# Antibody recognition of a methionyl-tRNA formyltransferase

Target, methionyl-tRNA formyltransferase from Betaproteobacteria (possibly one domain): MKVIFAGTPDFAAAALKAVAAAGFEIPLVLTQPDRPKGRGMQLTAPPVKQAALELGLRVAQPENCATTPKPCKCSKRSRRT

Starting antibody Fv, with heavy (HC) and light (LC) chains each numbered sequentially: VH: QVQLVQSGAEVKKPGSSVKVSCKASGGTFSNDIISWVRQAPGQGLEWMGWILIPYGYENYAQKFQGRVIITADESSNTAYMELNSLKSEDTAVYYCAKGLLTSFGPIMYNLELYFEIWGQGTMVTVSS VL: DIVLTQTPLSLPVSLGDQASISCRSSQSLVDKKGISDLHWYLQKPGQSPKLLIYKASNRASGVPDRFSGSGSGTDFTLKISRVEAEDLGVYFCSQDDINLPITFGAGTKLELK

All structures and effects on binding are computed from a model's assessment of the interface, and none is measured.

## 1. HC I107F

With HC I107F, the modelled interaction gets much stronger. In CDR-H3, isoleucine packs against target F5 and A6 and shares a backbone hydrogen bond with A6. Phenylalanine keeps these contacts and also reaches the target's helical F11, A12 and A15. The larger ring probably covers nonpolar surface that isoleucine leaves unused. This variant becomes the template.

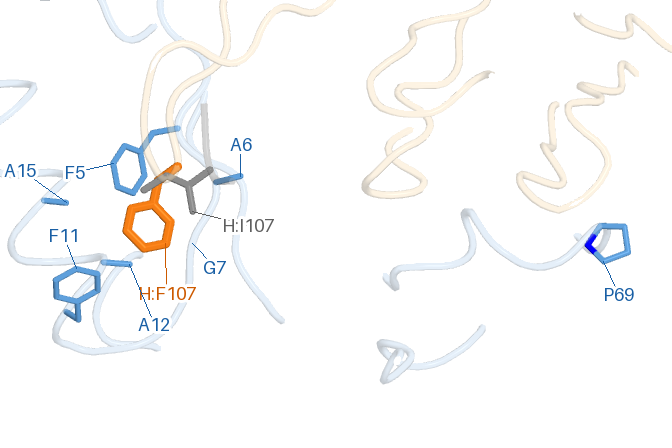
HC I107F, with the old side chain gray, the new one orange, and target residues including F5, A6, F11, A12 and A15 blue. Only one of the repeated predictions is pictured each time, with dashes for its possible hydrogen bonds; only those that persist from model to model count as bonds in the text.

## 2. HC F107M/N110V, LC D37W

HC F107M/N110V with LC D37W weakens the modelled interaction. Methionine lacks the ring's packing on target A6 and A15, while tryptophan gives up the salt bridge to target K2 and finds no steady partner. Either loss could outweigh the new packing of HC V110 on target M1. The template is unchanged.

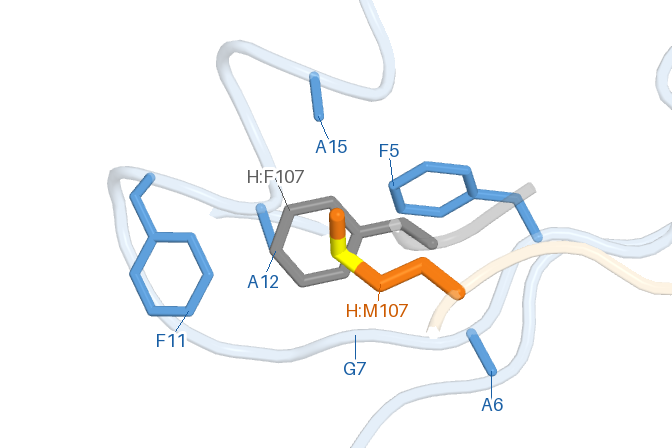
HC F107M beside target F5, A6, F11, A12 and A15.

## 3. HC Y57V/F104L, LC I98Y

Combining HC Y57V/F104L and LC I98Y gives a weaker modelled interaction. In CDR-H2, valine retains target L28 and A60 but loses L30 and the hydrogen bond to R58. HC L104 only grazes target M1 and V3, where phenylalanine packed. In CDR-L3, tyrosine leaves the target patch of I4, P27 and L28. Nonpolar packing thins at every mutated site, so none can be singled out.

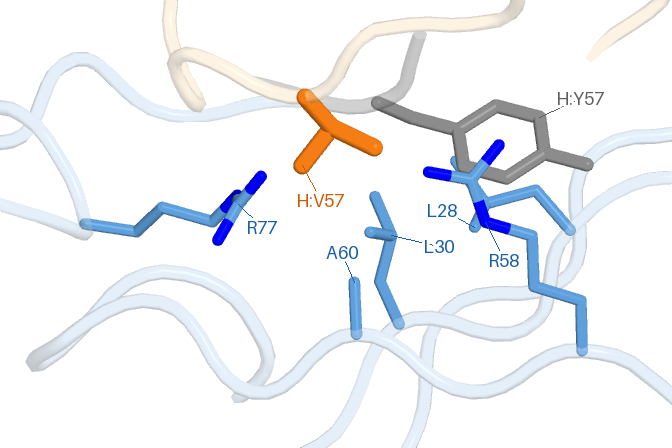
HC Y57V near target L28, L30, R58 and A60, with the old binder overlaid on the new pose.

## 4. HC Y57W/F107Y, LC K32V

Under HC Y57W/F107Y and LC K32V, the modelled interaction gets weaker. Despite its size, tryptophan loses target L30 and the hydrogen bond to R58. HC Y107 keeps the phenylalanine's contacts, and LC V32 still lies against target E25. The visible losses are at HC 57, although a hydroxyl in the nonpolar surroundings of HC 107 could also carry a cost.

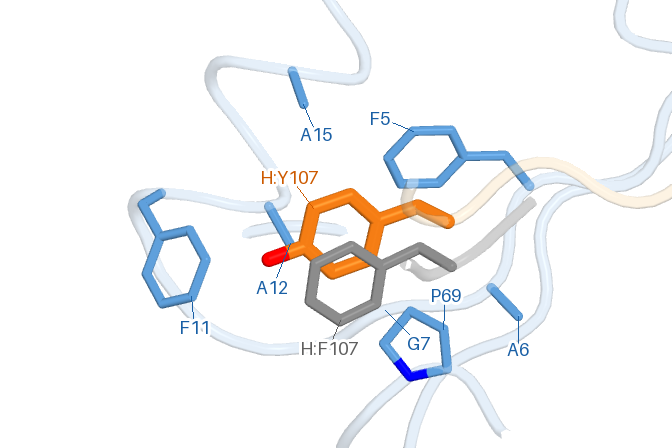
HC F107Y near target F5, F11, A12 and A15, with the old binder overlaid on the new pose.

## 5. HC Y57S/Y109L, LC K33R

HC Y57S/Y109L plus LC K33R makes the modelled interaction weaker. Serine appears too small to cover target L28, L30 and A60. HC L109 preserves the backbone hydrogen bond to target I4 but trades A6 for P71, and HC Y55 and F107 also slip off A6. New contacts, including LC R33 on target M1, apparently do not compensate.

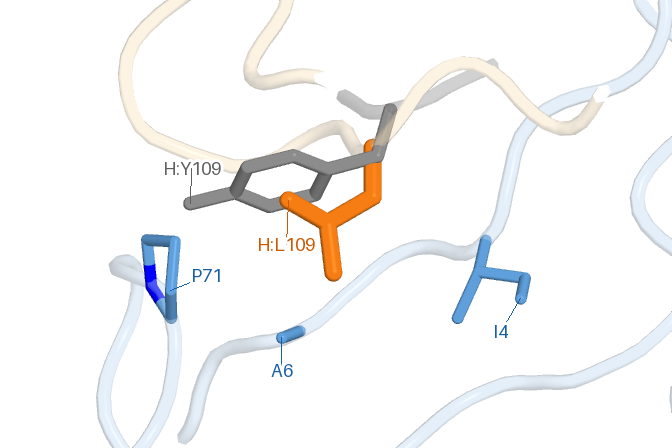
HC Y109L with target I4, A6 and P71.

## 6. HC I51L/N110V, LC K33Q

For HC I51L/N110V with LC K33Q, the modelled interaction gets stronger. Glutamine packs on target M1, which lysine only brushed; removing a positive charge may ease the approach to the target's N-terminus and K2. HC 51 has no steady target contact before or after, and HC 110 remains peripheral. As the pose shifts, HC F104 exchanges target V3 for F24. These small changes do not reveal which mutation matters, and all three enter the template.

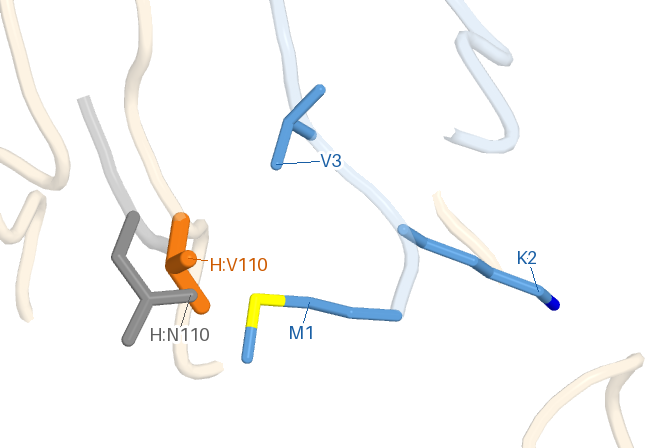
HC N110V near target M1, K2 and V3, with the old binder overlaid on the new pose.

## 7. HC I53V/Y57F

HC I53V/Y57F leaves the modelled interaction essentially unchanged. Phenylalanine covers target L28, L30 and A60 just as tyrosine does, and neither residue at HC 53 makes steady contact. The tyrosine has no hydrogen bond to target R58 in this template, so its hydroxyl seems dispensable. The template stays.

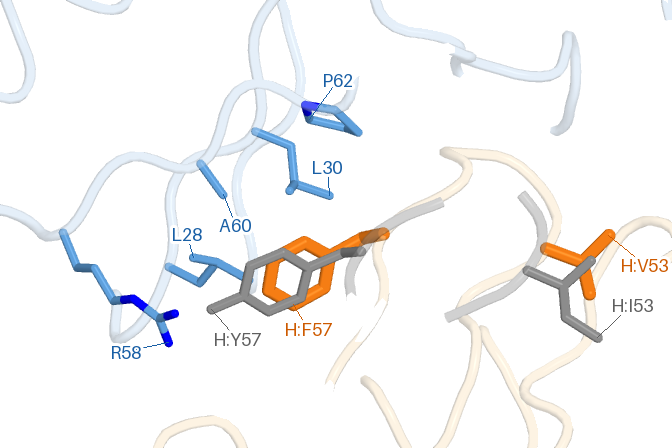
HC I53V/Y57F with target L28, L30, R58 and A60.

## 8. HC N31D/Y57V/S103K

The modelled interaction of HC N31D/Y57V/S103K is weaker. Valine now holds only target A60, losing both L28 and L30. Aspartate drops the asparagine's contact with target R79, while lysine adds one with the like-charged R80. The missing ring is a plausible cause, as in variant 3, but is not isolated.

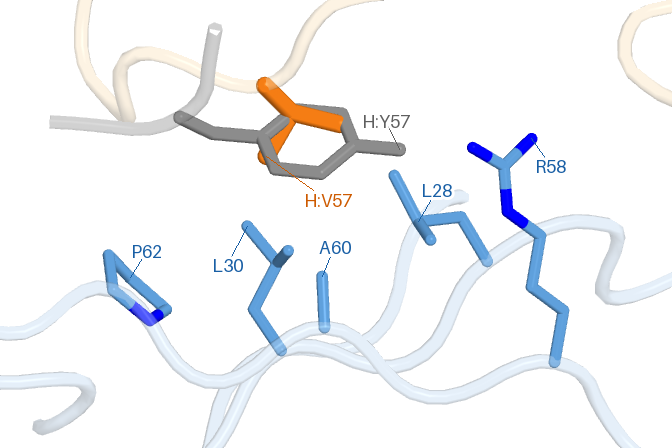
HC Y57V beside target L28, L30 and A60.

## 9. LC Q33Y/I98Y

With LC Q33Y/I98Y, the modelled interaction gets weaker. LC 33 still packs on target M1, but LC Y98 abandons target I4 and L28, touching K2 and P27 instead. Its neighbour LC N99 loses contact with target R58 and its hydrogen bond to the P27 backbone. Compact isoleucine seems to fit this nonpolar patch better than a long, polar-tipped ring.

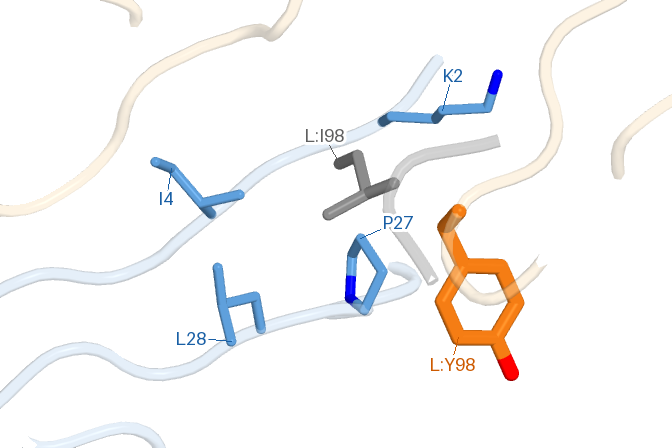
LC I98Y among target K2, I4, P27 and L28.

## 10. HC F104L/M108A, LC I98Y

HC F104L/M108A together with LC I98Y weakens the modelled interaction. Leucine no longer packs on target M1 and F24, and alanine falls short of V19, which methionine reached. LC Y98 again misses target I4 and L28. Shrinking the CDR-H3 side chains probably adds to the cost of that poor fit.

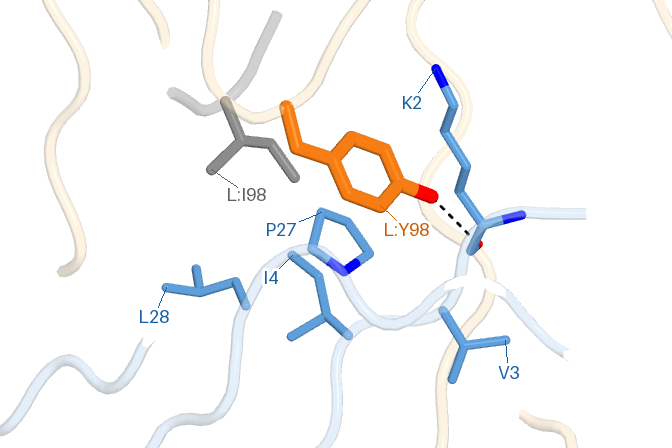
LC I98Y with target K2, V3, I4, P27 and L28.

## 11. HC Y109R, LC D31W

Pairing HC Y109R with LC D31W yields a weaker modelled interaction. Arginine keeps the backbone hydrogen bond to target I4 but, like leucine earlier, loses A6. Tryptophan packs on target K2 and E25, which aspartate scarcely touched. Contacts are also gained elsewhere, so they explain the result poorly; a charge beside nonpolar target residues may be the penalty.

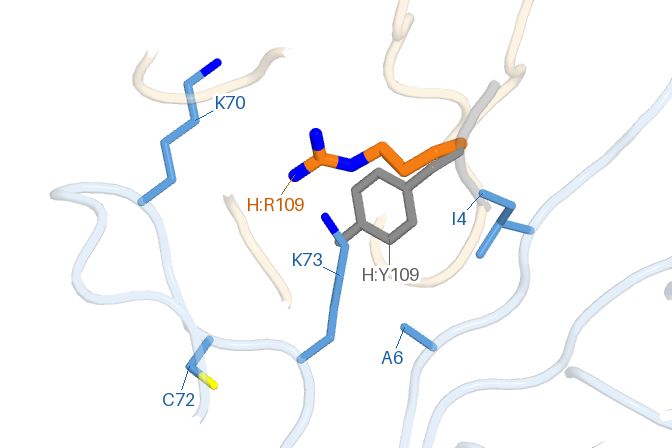
HC Y109R near target I4, A6, K70 and K73.

## 12. HC S103W/F107Y, LC Q33L

HC S103W/F107Y with LC Q33L has little effect on the modelled interaction. HC Y107 loses target F11, LC L33 keeps M1 and adds R77, and HC W103 only skims P71, S75 and S78 where serine had no steady contact. Gains and losses may cancel, but the binder adopts a different pose, which blurs the comparison. The template is retained.

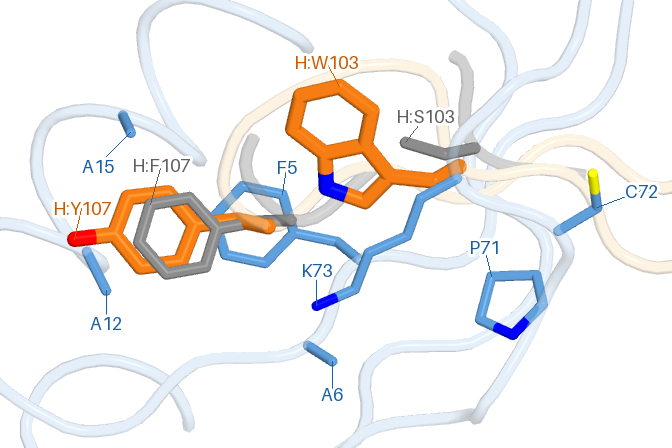
HC S103W/F107Y with target F5, A6, A12, A15 and P71.

## 13. HC S30T

After HC S30T, the modelled interaction is about as strong as before. Serine in CDR-H1 has no steady target partner, and threonine merely brushes target K70. An extra methyl group at this edge seems to have little to bury, and the mutation is not kept.

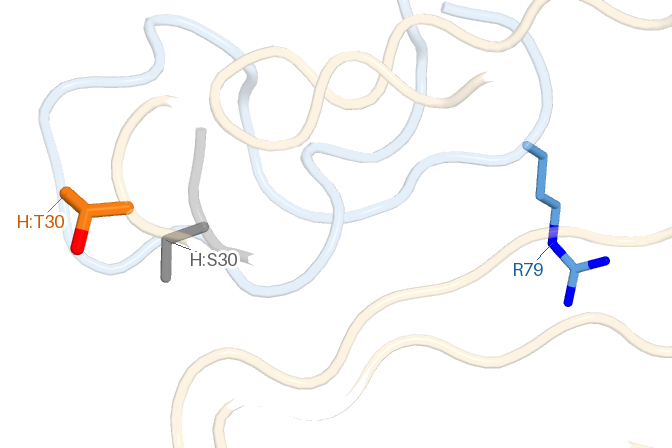
HC S30T with target R79.

## 14. HC Y55F, LC N99R

HC Y55F with LC N99R strengthens the modelled interaction. Phenylalanine keeps target A6 and L30 and adds K73 and C74, perhaps settling more easily without a hydroxyl. Arginine replaces the asparagine's hydrogen bond to the target P27 backbone with packing on P27 and E25, forms a salt bridge with E25, and makes a backbone hydrogen bond with R58. HC M108 and V110 also gain target V3 and M1, respectively. Better packing and charge pairing may both contribute, and both mutations join the template.

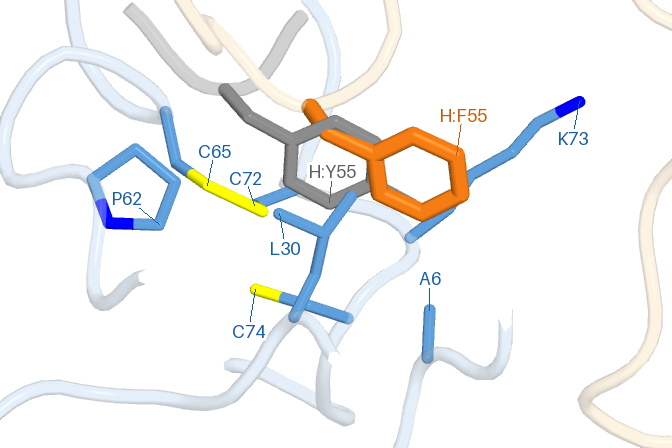
HC Y55F against target A6, L30, K73 and C74.

## 15. HC P106E, LC I98F

The modelled interaction gets weaker with HC P106E and LC I98F. Unlike tyrosine, LC F98 retains target I4, P27 and L28. Glutamate lightly touches target F11 and R77, whereas proline made no steady contact. HC F107 loses target A6, possibly because proline helped shape the loop. A salt bridge from LC D97 to target K2 and the bond from LC R99 to target R58 also disappear, leaving the cause uncertain.

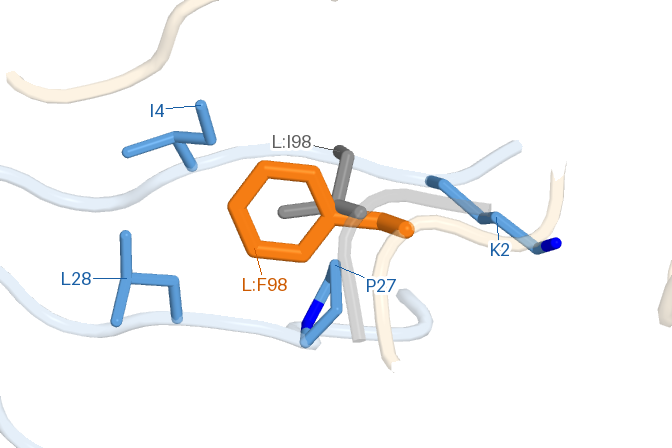
LC I98F with target K2, I4, P27 and L28.

## 16. HC I53V

On its own, HC I53V makes no real difference to the modelled interaction. Isoleucine grazes target T68, and valine grazes C72 and C74. This marginal position appears indifferent to a methyl group, and the template keeps isoleucine.

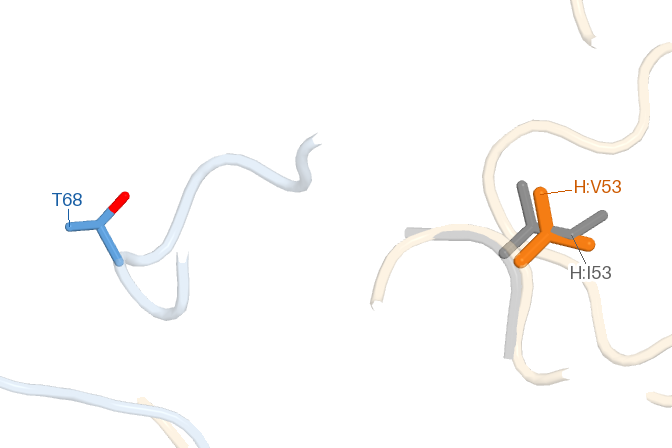
HC I53V near target T68.

## 17. HC Y57F

With HC Y57F alone, the modelled interaction holds steady. Either ring covers target L28, L30 and A60, supporting the view that the ring matters more than the hydroxyl. LC D97 and R99 lose the same bonds as in variant 15, so those losses alone probably do not explain that result. Tyrosine remains in the template.

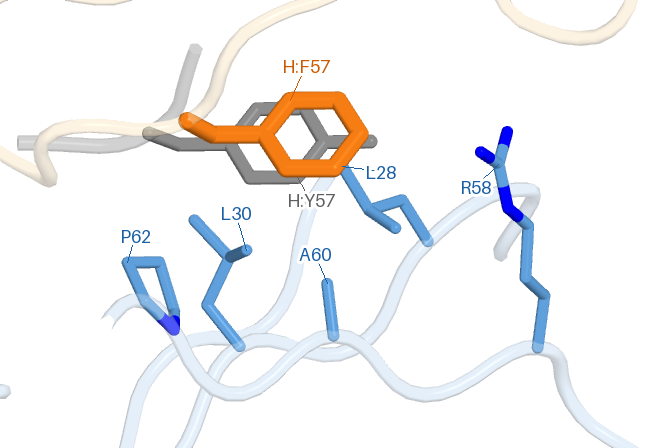
HC Y57F against target L28, L30 and A60.

## What the target favors

The best design is variant 14, carrying HC I51L/Y55F/I107F/N110V and LC K33Q/N99R. Its modelled interaction is much stronger than that of the starting antibody, and its interface is predicted with confidence.

Final sequence: VH: QVQLVQSGAEVKKPGSSVKVSCKASGGTFSNDIISWVRQAPGQGLEWMGWLLIPFGYENYAQKFQGRVIITADESSNTAYMELNSLKSEDTAVYYCAKGLLTSFGPFMYVLELYFEIWGQGTMVTVSS VL: DIVLTQTPLSLPVSLGDQASISCRSSQSLVDKQGISDLHWYLQKPGQSPKLLIYKASNRASGVPDRFSGSGSGTDFTLKISRVEAEDLGVYFCSQDDIRLPITFGAGTKLELK

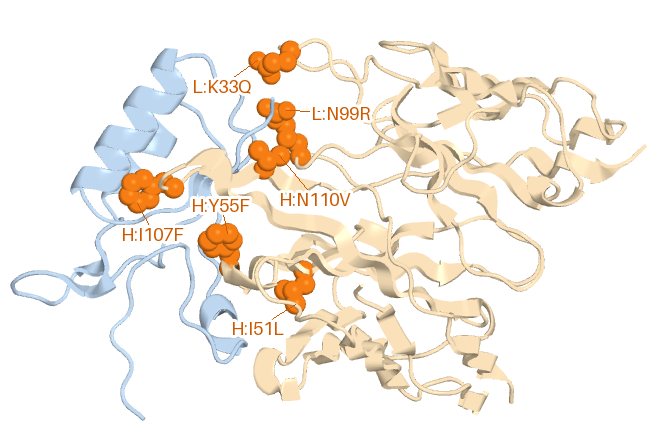
The final complex, with the target pale blue, the binder pale orange and side chains that differ from the start as orange spheres.

The predictions favor nonpolar packing around a short stretch of backbone pairing, in which HC 107 and 109 hydrogen-bond to target A6 and I4. The clearest preference is phenylalanine at HC 107, spanning target F5, A6, F11, A12 and A15. HC 57 suits tyrosine or phenylalanine over target L28, L30 and A60.

Other preferences rest on combined mutations and are less certain. They include phenylalanine at HC 55 for target A6 and L30, phenylalanine at HC 104 for M1 and F24, methionine at HC 108 for V3 and V19, tyrosine at HC 109 for A6, and isoleucine at LC 98 for I4, P27 and L28. At the polar rim, the models favor complementary charges, with LC D37 facing target K2 and LC R99 facing E25, along with neutral LC Q33 beside M1.

The predictions argue against small residues or tryptophan at HC 57, tyrosine at LC 98, smaller side chains at HC 104, 107 and 108, and charged replacements at HC 106 or 109. Conservative changes at HC 30 and 53 offer no predicted gain.